# Substitutions in an antibody against a DUF3892 protein

The target is a bacterial DUF3892 domain-containing protein: MTEIEITGIRKDNGNHENPFEAISHYRWVQHGTDNGGISPRLKVVGWLDDGVKAYVERVRPRAYCYVNTSRNGTRFLQTEADATEQNNLLKLPEV

The starting antibody Fv, with VH and VL each numbered sequentially: VH: EVQLEESGPELVRPGTSVKISCKASGYTSTIGLIGWVKQRPGHGFEWIGDILPGFGMSTNNEKFRGKAILTADTSSSTAYMQLSSLTSEDSAVYFCARGAEGGIRAGYWGQGTSVTVSS VL: DIVLTQAAFSNPVTLGASASISCRSSKSLVRSYGNTLLYWYLQKPGQSPQLLIYQASNRASGAPDRFSGSGSGTDFTLRISRVEAEDVGVYYCAQNYSSQLTFGGGTKLEIK

Co-folded model of the target and the binder:
């Protein structure tokens, strides 16, 4: 099944109460390939809606992402709550 | 509503190839993530692989590496699966399936394409 | 690799009675955020599969309200109240917890 690793984040210039809303793009690499890119947040959210799996793996074991919604209705990726802090999506390198 | 229309039945000889199409239509203009499933009597369903058109993303189940090649044409909203080096074990009904919102991998299904490999 | 186990046949039921179909997973299908990634499909004779239940207990759009799903992390049940003749077919559980979508072997609903 199609899986992607989220390897970086790009932030906008806005002020955001929720730090996940500050992310405008995710950098990703398709699992097991050299294929990758930097894509808008809502496009990547749409991929997860369609059943693509996304994970962060700065350290093992990988932490899978899910789609969460902020108080303002903004949809974004978040890593599983039982993941190590090193695999927190907000800790990824900025791109 | 999303609809998936597959190409018609195929009767083919061993050792040849066949290409099955899956055309997506409905309220969305994007084809989305399309998966392929094999069904044989007594074997249930086997996930072959999936493709996200327009991003160069496709993945096969290891059991189908070298057997199935997944492609797509985003301008026609059509996904394709080519099966090569056909044997009697490839005789099956092949479904395409599309994800639905909420991460449902196979929420919408095509009608199925029967492939019969016969000498 | 996650294995889903189903009996090949249900216990036969009379029309209008309730039926239950079981699925056992070799591994828990619960994600830490609470979602249980188990799905139920019905394949009527000569038709493509139809999604009935997603995430263990949520009824899919278009599925009759007499279908319900329940279960813990490895043991799952599809219940059909007031079985109708159109419910005849094979019921499959499927999981989307692992990297591969996998299906149970299917359970044929029998009406006596």
């Amino acid at each position: 099944m199609t899986e992607i690793e989220i390897t970086g984040i790009r932030k906008d210039n806005g002020n955001h109460e929720n730090p996940f809303e500050a992310i405008s793009h995710y950098r990703w690499v398709q699992h097991g390939t050299d294929n990758g890119g930097i894509s808008p947040r809502l496009k990547v959210v749409g991929w997860l809606d369609d059943g693509v799996k996304a994970y962060v793996e700065r350290v093992r074991p990988r932490a899978y992402c899910y789609v969460n919604t902020s108080r303002n209705g903004t949809r974004f990726l978040q890593t599983e709550a039982d993941a190590t802090e090193q695999n927190n999506l907000l800790k990824l390198p900025e791109v | 509503e999303v609809q998936l229309e597959e190409s018609g039945p195929e009767l083919v000889r061993p050792g040849t190839s066949v290409k099955i199409s899956c055309k997506a239509s409905g309220y969305t203009s994007t084809i989305g993530l399309i998966g392929w499933v094999k069904q044989r009597p007594g074997h249930g369903f086997e996930w072959i692989g999936d493709i996200l058109p327009g991003f160069g993303m496709s993945t096969n189940n290891e059991k189908f590496r070298g057997k199935a090649i997944l492609t797509a044409d985003t301008s026609s909203s059509t996904a394709y699966m080519q099966l090569s080096s056909l044997t009697s074990e490839d005789s099956a009904v092949y479904f395409c399936a599309r994800g639905a919102e909420g991460g449902i991998r196979a929420g919408y299904w095509g009608q199925g394409t029967s492939v019969t490999v016969s000498s | 690799d996650i294995v889903l186990t189903q009996a090949a046949f249900s216990n036969p039921v009379t029309l209008g009675a309730s039926a239950s179909i079981s699925c056992r997973s070799s591994k828990s299908l619960v994600r830490s955020y609470g979602n249980t990634l188990l799905y139920w499909y019905l394949q009527k004779p000569g038709q493509s599969p139809q999604l009935l239940i997603y995430q263990a207990s949520n009824r899919a759009s278009g599925a009759p309200d007499r279908f319900s799903g329940s279960g813990s992390g490895t043991d799952f049940t599809l219940r059909i109240s007031r079985v109708e003749a159109e419910d005849v077919g094979v019921y499959y559980c499927a999981q989307n917890y692992s990297s591969q979508l996998t299906f149970g072997g299917g359970t044929k609903l029998e009406i006596k």

All structures and binding effects here are computed, and none is measured.

1. Should VH Thr59→Leu, VL Tyr33→Asn and VL Asn96→Asp go forward into affinity maturation? Yes; predicted binding improves, and this mutant becomes the incumbent. In CDR-L3, Asp96 keeps the backbone hydrogen bond to target Lys53 and adds a salt bridge, which neutral asparagine cannot make. That plausibly outweighs the contacts given up: VH Leu59 lets go of target Met1 and Thr2, and VL Asn33 only grazes target Tyr66 and Glu80.

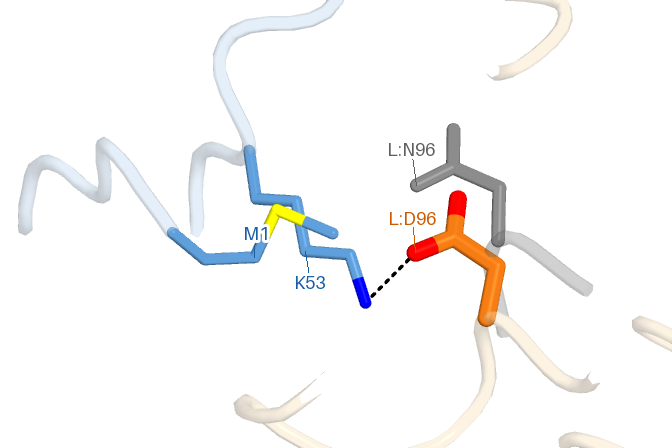
VL Asn96→Asp beside target Met1 and Lys53, with the old side chain gray, the new one orange and target residues blue. In every panel, a dashed line is a polar contact in that particular model; a bond that most other predictions lack is treated as absent in the text.

2. VH Gly54→Glu, Phe55→Val and Met57→Leu, plus VL Ser32→Gly: good idea or bad? Good; predicted affinity rises, and all four join the incumbent. In CDR-H2, Phe55 had spanned target Thr2, Ile4, Trp28, Gln30 and Trp47 while Met57 sat idle. Now the smaller Val55 covers both tryptophans, and Leu57 lies against target Thr2, Trp28, Gln30 and Asn35. Two branched side chains may fit this surface better than one large ring. VL Gly32 hydrogen-bonds to target Glu80 through its backbone.

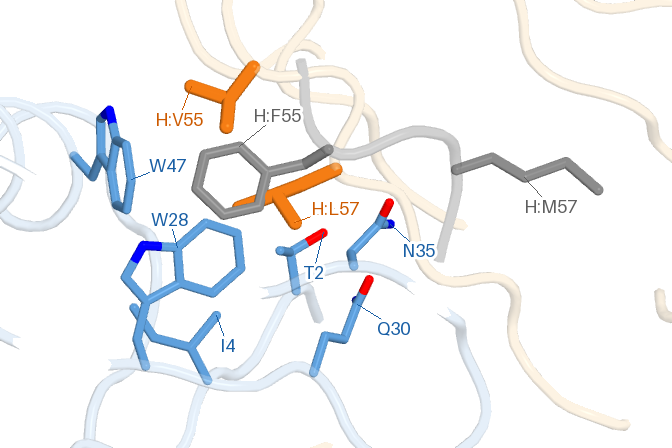
VH Phe55→Val and Met57→Leu near target Trp28, Gln30 and Trp47, with the old binder laid onto the new pose.

3. How does binding shift, if at all, with VH Arg98→Leu, Gly102→Pro and Arg105→His? It is predicted to shift downward. In CDR-H3, His105 preserves arginine's contacts with target Met1 and Gly51, and Pro102 rests on target Asp49. Leu98 removes a positive charge near target Asp50, a possible cost, although the old contact was faint.

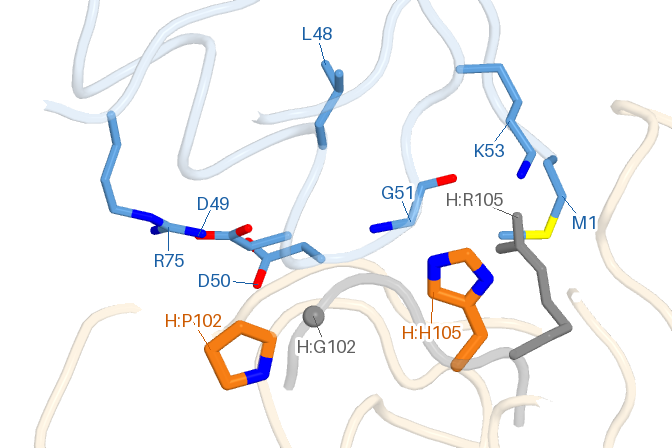
VH Arg105→His and Gly102→Pro near target Met1, Asp49 and Gly51.

4. Say we engineer in VH Glu54→Asn, VH Arg105→Lys and VL Tyr97→Pro. Gain, loss or no real change? A large predicted loss. No reliable pose emerges, so contacts cannot explain it. VL Tyr97 only brushed target Lys53, but proline might distort CDR-L3 right beside the salt bridge from VL Asp96.

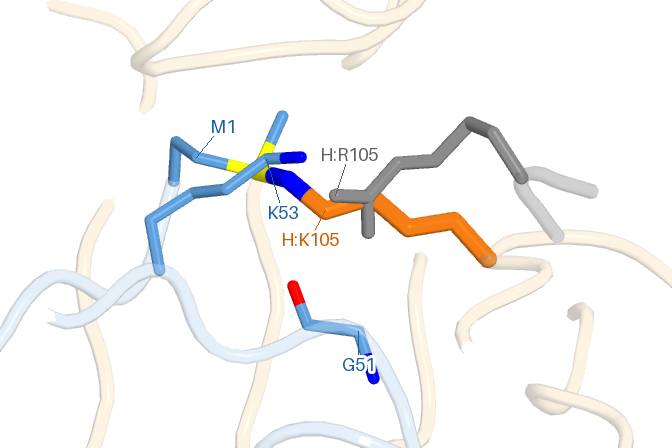
VH Arg105→Lys with target Met1, Gly51 and Lys53.

5. Are VH Leu52→Tyr, VH Leu57→Tyr and VL Asn33→Phe likely to hurt the interaction? Yes, badly, by prediction. VH Tyr52 reaches beyond target Trp47 to Asp50 and Val52, but VH Tyr57 misses target Thr2 and Trp28, and VH Asp50 loses its hydrogen bond to the target Thr2 backbone. VL Phe33 touches the same residues as asparagine did. The rings may be too bulky for CDR-H2 to seat as before.

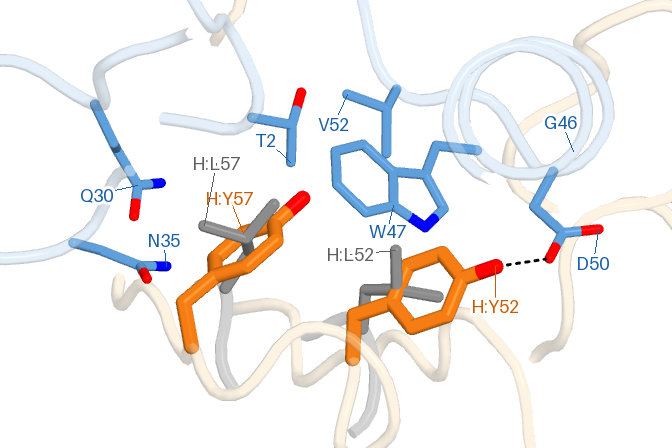
VH Leu57→Tyr and Leu52→Tyr near target Gln30, Trp47 and Asp50.

6. Do VH Gly56→Ser, Arg98→His and Arg105→Gln leave affinity intact? No, predicted affinity drops. Ser56 gains a backbone hydrogen bond to target Asn35, but Gln105 drops away from target Met1 and Gly51. His98 remains marginally in touch with target Asp50; being mostly uncharged, it may suit that acidic neighbor less than arginine does.

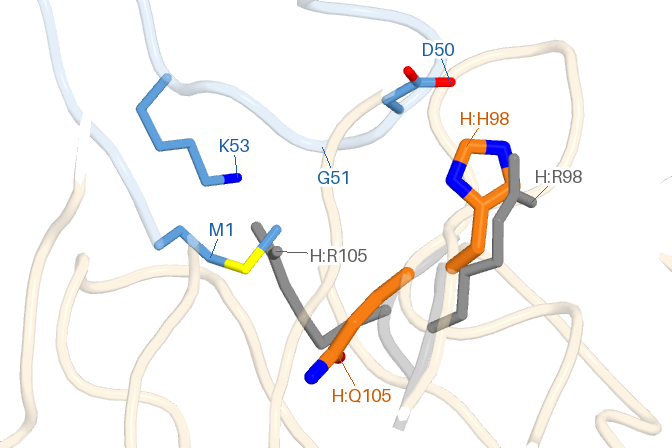
VH Arg105→Gln and Arg98→His near target Met1, Asp50 and Gly51.

7. Should VH Leu52→Gln, VH Gly56→Pro and VL Tyr97→Met be carried forward? No; they severely undermine predicted binding. VH Gln52 trades leucine's packing on target Trp47 for a hydrogen bond to target Asp50. VH Pro56 meets target Asn35, while VH Leu57 slips off target Thr2 and Trp28, and VL Met97 makes no lasting contact. Polar bonding seems a poor replacement for hydrophobic cover, and proline may also reshape the loop.

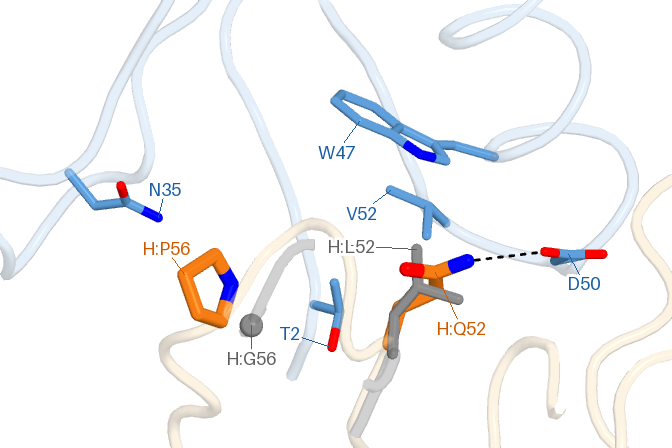
VH Leu52→Gln and Gly56→Pro near target Asn35, Trp47 and Asp50.

8. VH Ser58→Thr, Gly103→His and Arg105→Leu: good idea or bad? Neither, really. Predicted binding holds about steady, and the incumbent stays. Thr58 keeps the backbone hydrogen bond to target Gln30. His103 loses the one to target Asp49, and Leu105 leaves target Met1 and Gly51. Those contacts appear dispensable, or else are offset by new ones, including a salt bridge from VH Glu54 to target Lys43.

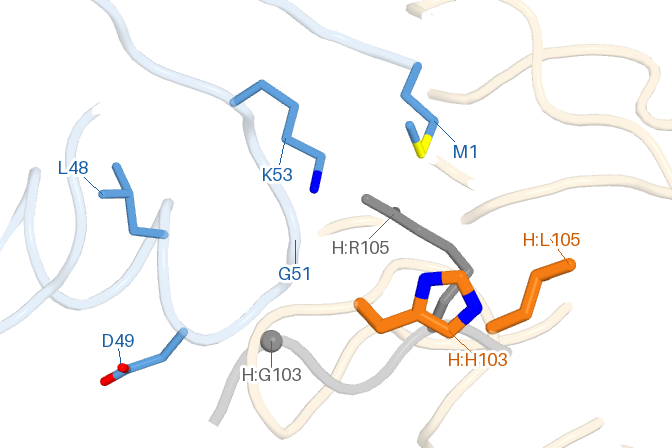
VH Gly103→His and Arg105→Leu near target Met1, Asp49 and Gly51.

9. Which way does binding move with VH Leu57→Met, VL Gly32→Ser and VL Asp96→Asn? Sharply downward, by prediction. All three restore starting residues. VH Met57 exchanges target Thr2, Trp28 and Asn35 for Ile4 and Val52, while VL Ser32 still bonds to target Glu80. VL Asn96 forfeits the salt bridge to target Lys53, reinforcing the case for an acid here without isolating its effect.

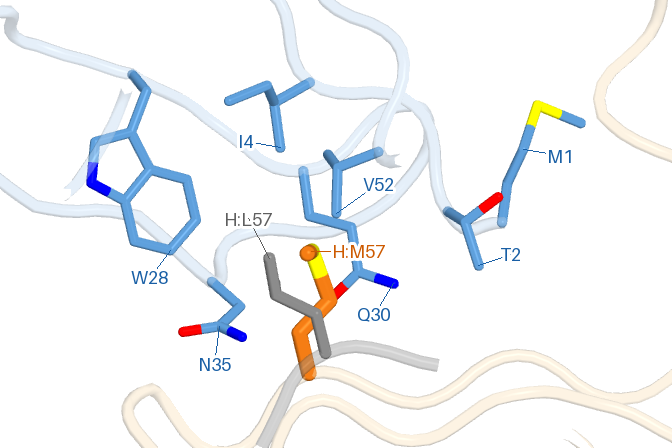
VH Leu57→Met among target Thr2, Ile4, Trp28, Gln30 and Val52.

10. Suppose we introduce VH Gly99→Ala, VH Arg105→Lys and VL Ser98→Met. Gain, loss or no change? A predicted loss. VH Lys105 reproduces arginine's contacts, and VH Ala99 settles against target Asp50. VL Met98 stays peripheral, though neighboring VL Asp96 comes off target Met1. These small differences offer no clear explanation.

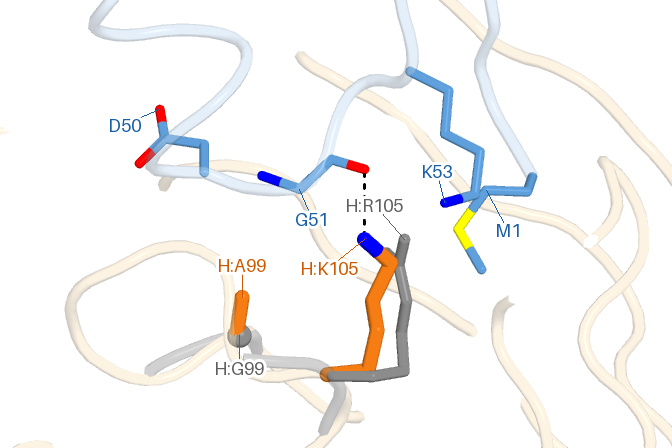
VH Arg105→Lys and Gly99→Ala near target Met1, Asp50 and Gly51.

11. Would VH Asp50→Glu, VL Gly32→His and VL Leu101→Asn harm the interaction? Yes, the predicted harm is large. VH Glu50 retains the hydrogen bonds to target Thr2, but VL His32 loses the backbone bond to target Glu80. VL Asn101 still touches target Met1, though a polar amide probably suits that greasy side chain less than leucine does.

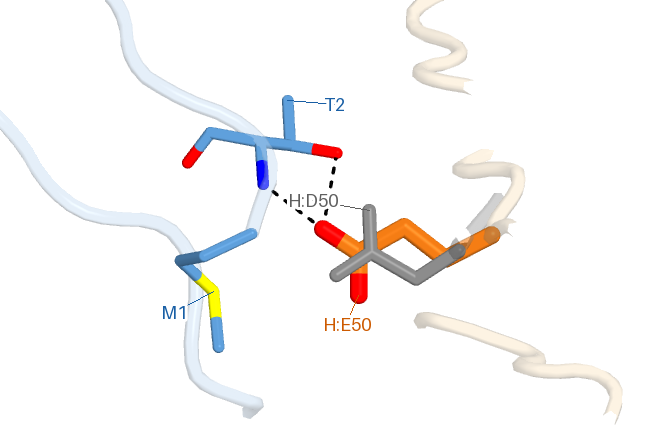
VH Asp50→Glu beside target Met1 and Thr2.

12. Does affinity survive VH Leu33→Ser and Val55→Gly with VL Gly32→Ile and Asn33→Trp? No, predicted affinity falls steeply, and the complex cannot be modelled with confidence. VH Leu33, in CDR-H1, had covered target Asp50, Gly51 and Val52, and VH Val55 the two target tryptophans. Shrinking both presumably strips away packing, while the larger CDR-L1 residues may crowd target Glu80.

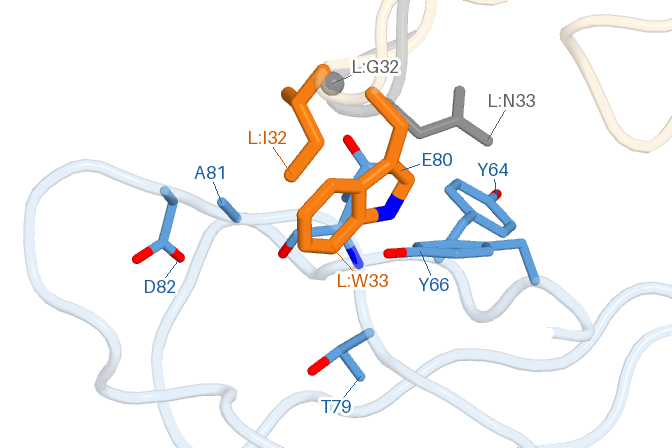
VL Asn33→Trp and Gly32→Ile near target Tyr66 and Glu80, with the mutant laid onto the earlier design's pose.

13. Do VH Val55→Leu, Gly103→Leu and Arg105→Thr, with VL Tyr97→Leu, merit keeping? No; predicted binding is far weaker. VH Leu55 still meets target Trp28 and Trp47. VH Leu103 and Thr105 shed contacts with target Asp49, Met1 and Gly51, but mutant 8 tolerated similar losses. Suspicion therefore falls partly on replacing VL Tyr97, which hardly touches the target but may support its own loop.

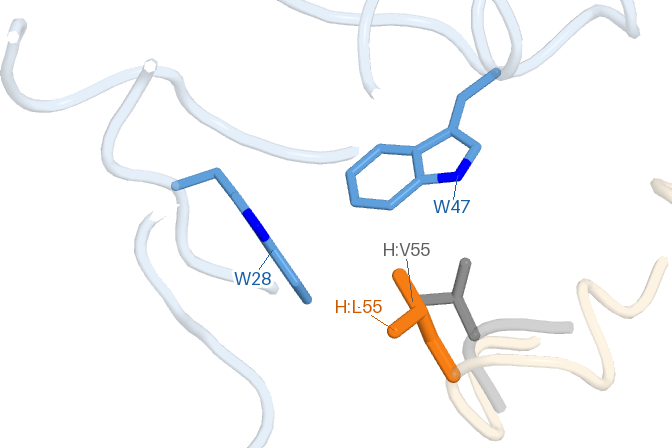
VH Val55→Leu beside target Trp28 and Trp47.

14. VH Ser58→Val, Leu59→Ala and Gly102→Pro: good idea or bad? Good; predicted affinity rises, making this the incumbent. Val58 keeps the backbone bond to target Gln30, and Ala59 reaches target Met1 and Thr2 with less bulk. Pro102 only skims target Asp49, but adjacent VH Glu101 gains a backbone bond to that residue, and VH Glu54 pairs with target Lys43. Proline may steady CDR-H3, though it also appears in the unsuccessful mutant 3.

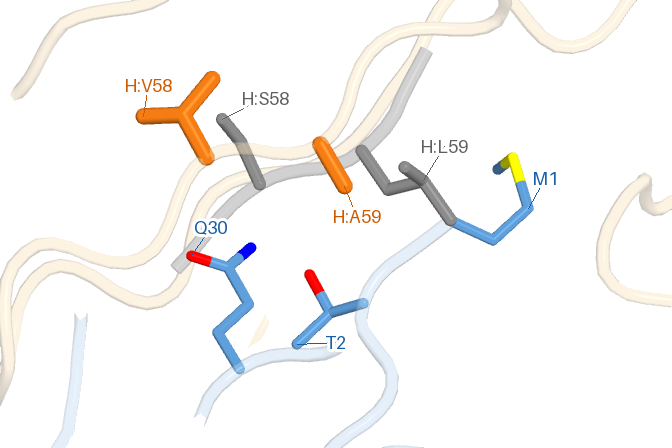
VH Leu59→Ala and Ser58→Val near target Met1, Thr2 and Gln30.

15. How does binding shift with VH Leu52→Phe, Ala59→Thr and Glu101→Gly, plus VL Ser99→Val? It is predicted to shift far downward. VH Gly101 gives up a salt bridge to target Arg75 and the backbone bond to target Asp49. VH Phe52 spreads onto target Asp50 and Val52, while VH Glu54 parts from target Lys43. New contacts, from VH Thr59 to target Thr2 and VL Val99 to target Glu3, apparently cannot compensate.

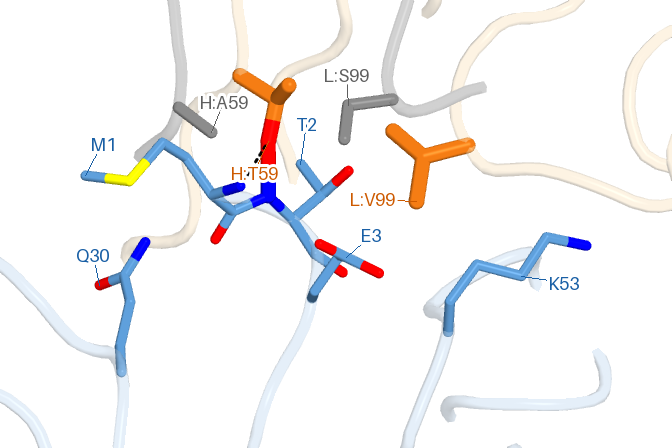
VH Ala59→Thr and VL Ser99→Val near target Met1, Thr2 and Glu3.

The best design overall is mutant 14, which builds on mutants 1 and 2, has a confidently modelled interface and is predicted to bind far better than the start: VH: EVQLEESGPELVRPGTSVKISCKASGYTSTIGLIGWVKQRPGHGFEWIGDILPEVGLVANNEKFRGKAILTADTSSSTAYMQLSSLTSEDSAVYFCARGAEPGIRAGYWGQGTSVTVSS VL: DIVLTQAAFSNPVTLGASASISCRSSKSLVRGNGNTLLYWYLQKPGQSPQLLIYQASNRASGAPDRFSGSGSGTDFTLRISRVEAEDVGVYYCAQDYSSQLTFGGGTKLEIK

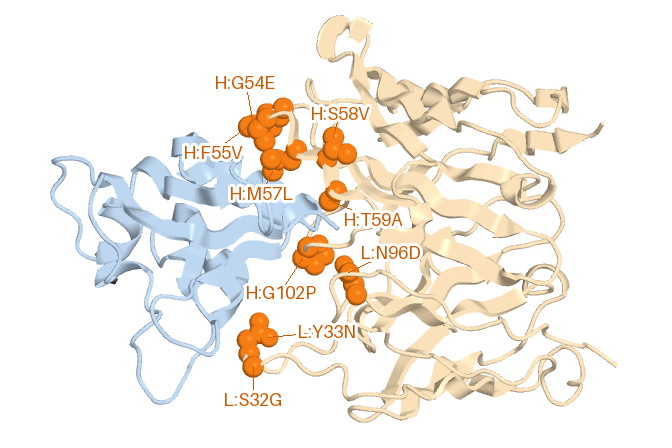
The final complex, with the target pale blue, the binder pale orange and side chains that differ from the start as orange spheres.

What does this target want? Because substitutions came in groups, each preference is an inference. The predictions favor compact hydrophobic side chains in CDR-H2: VH Leu52, Val55 and Leu57 over the target's Trp47 and Trp28, and VH Ala59 by its Met1 and Thr2. They also favor keeping VH Leu33 against target residues 50–52 and VH Asp50 bonded to target Thr2.

Around that core, they favor complementary charges: VL Asp96 for target Lys53, VH Glu54 for target Lys43, VH Glu101 for target Arg75 and VH Arg98 for target Asp50. Small residues at VL 32 and 33 appear to suit the area around target Glu80.

They argue against aromatic rings at VH 52, VH 57 and VL 33, a polar residue at VH 52, and replacing VL Tyr97, even when the change adds contacts.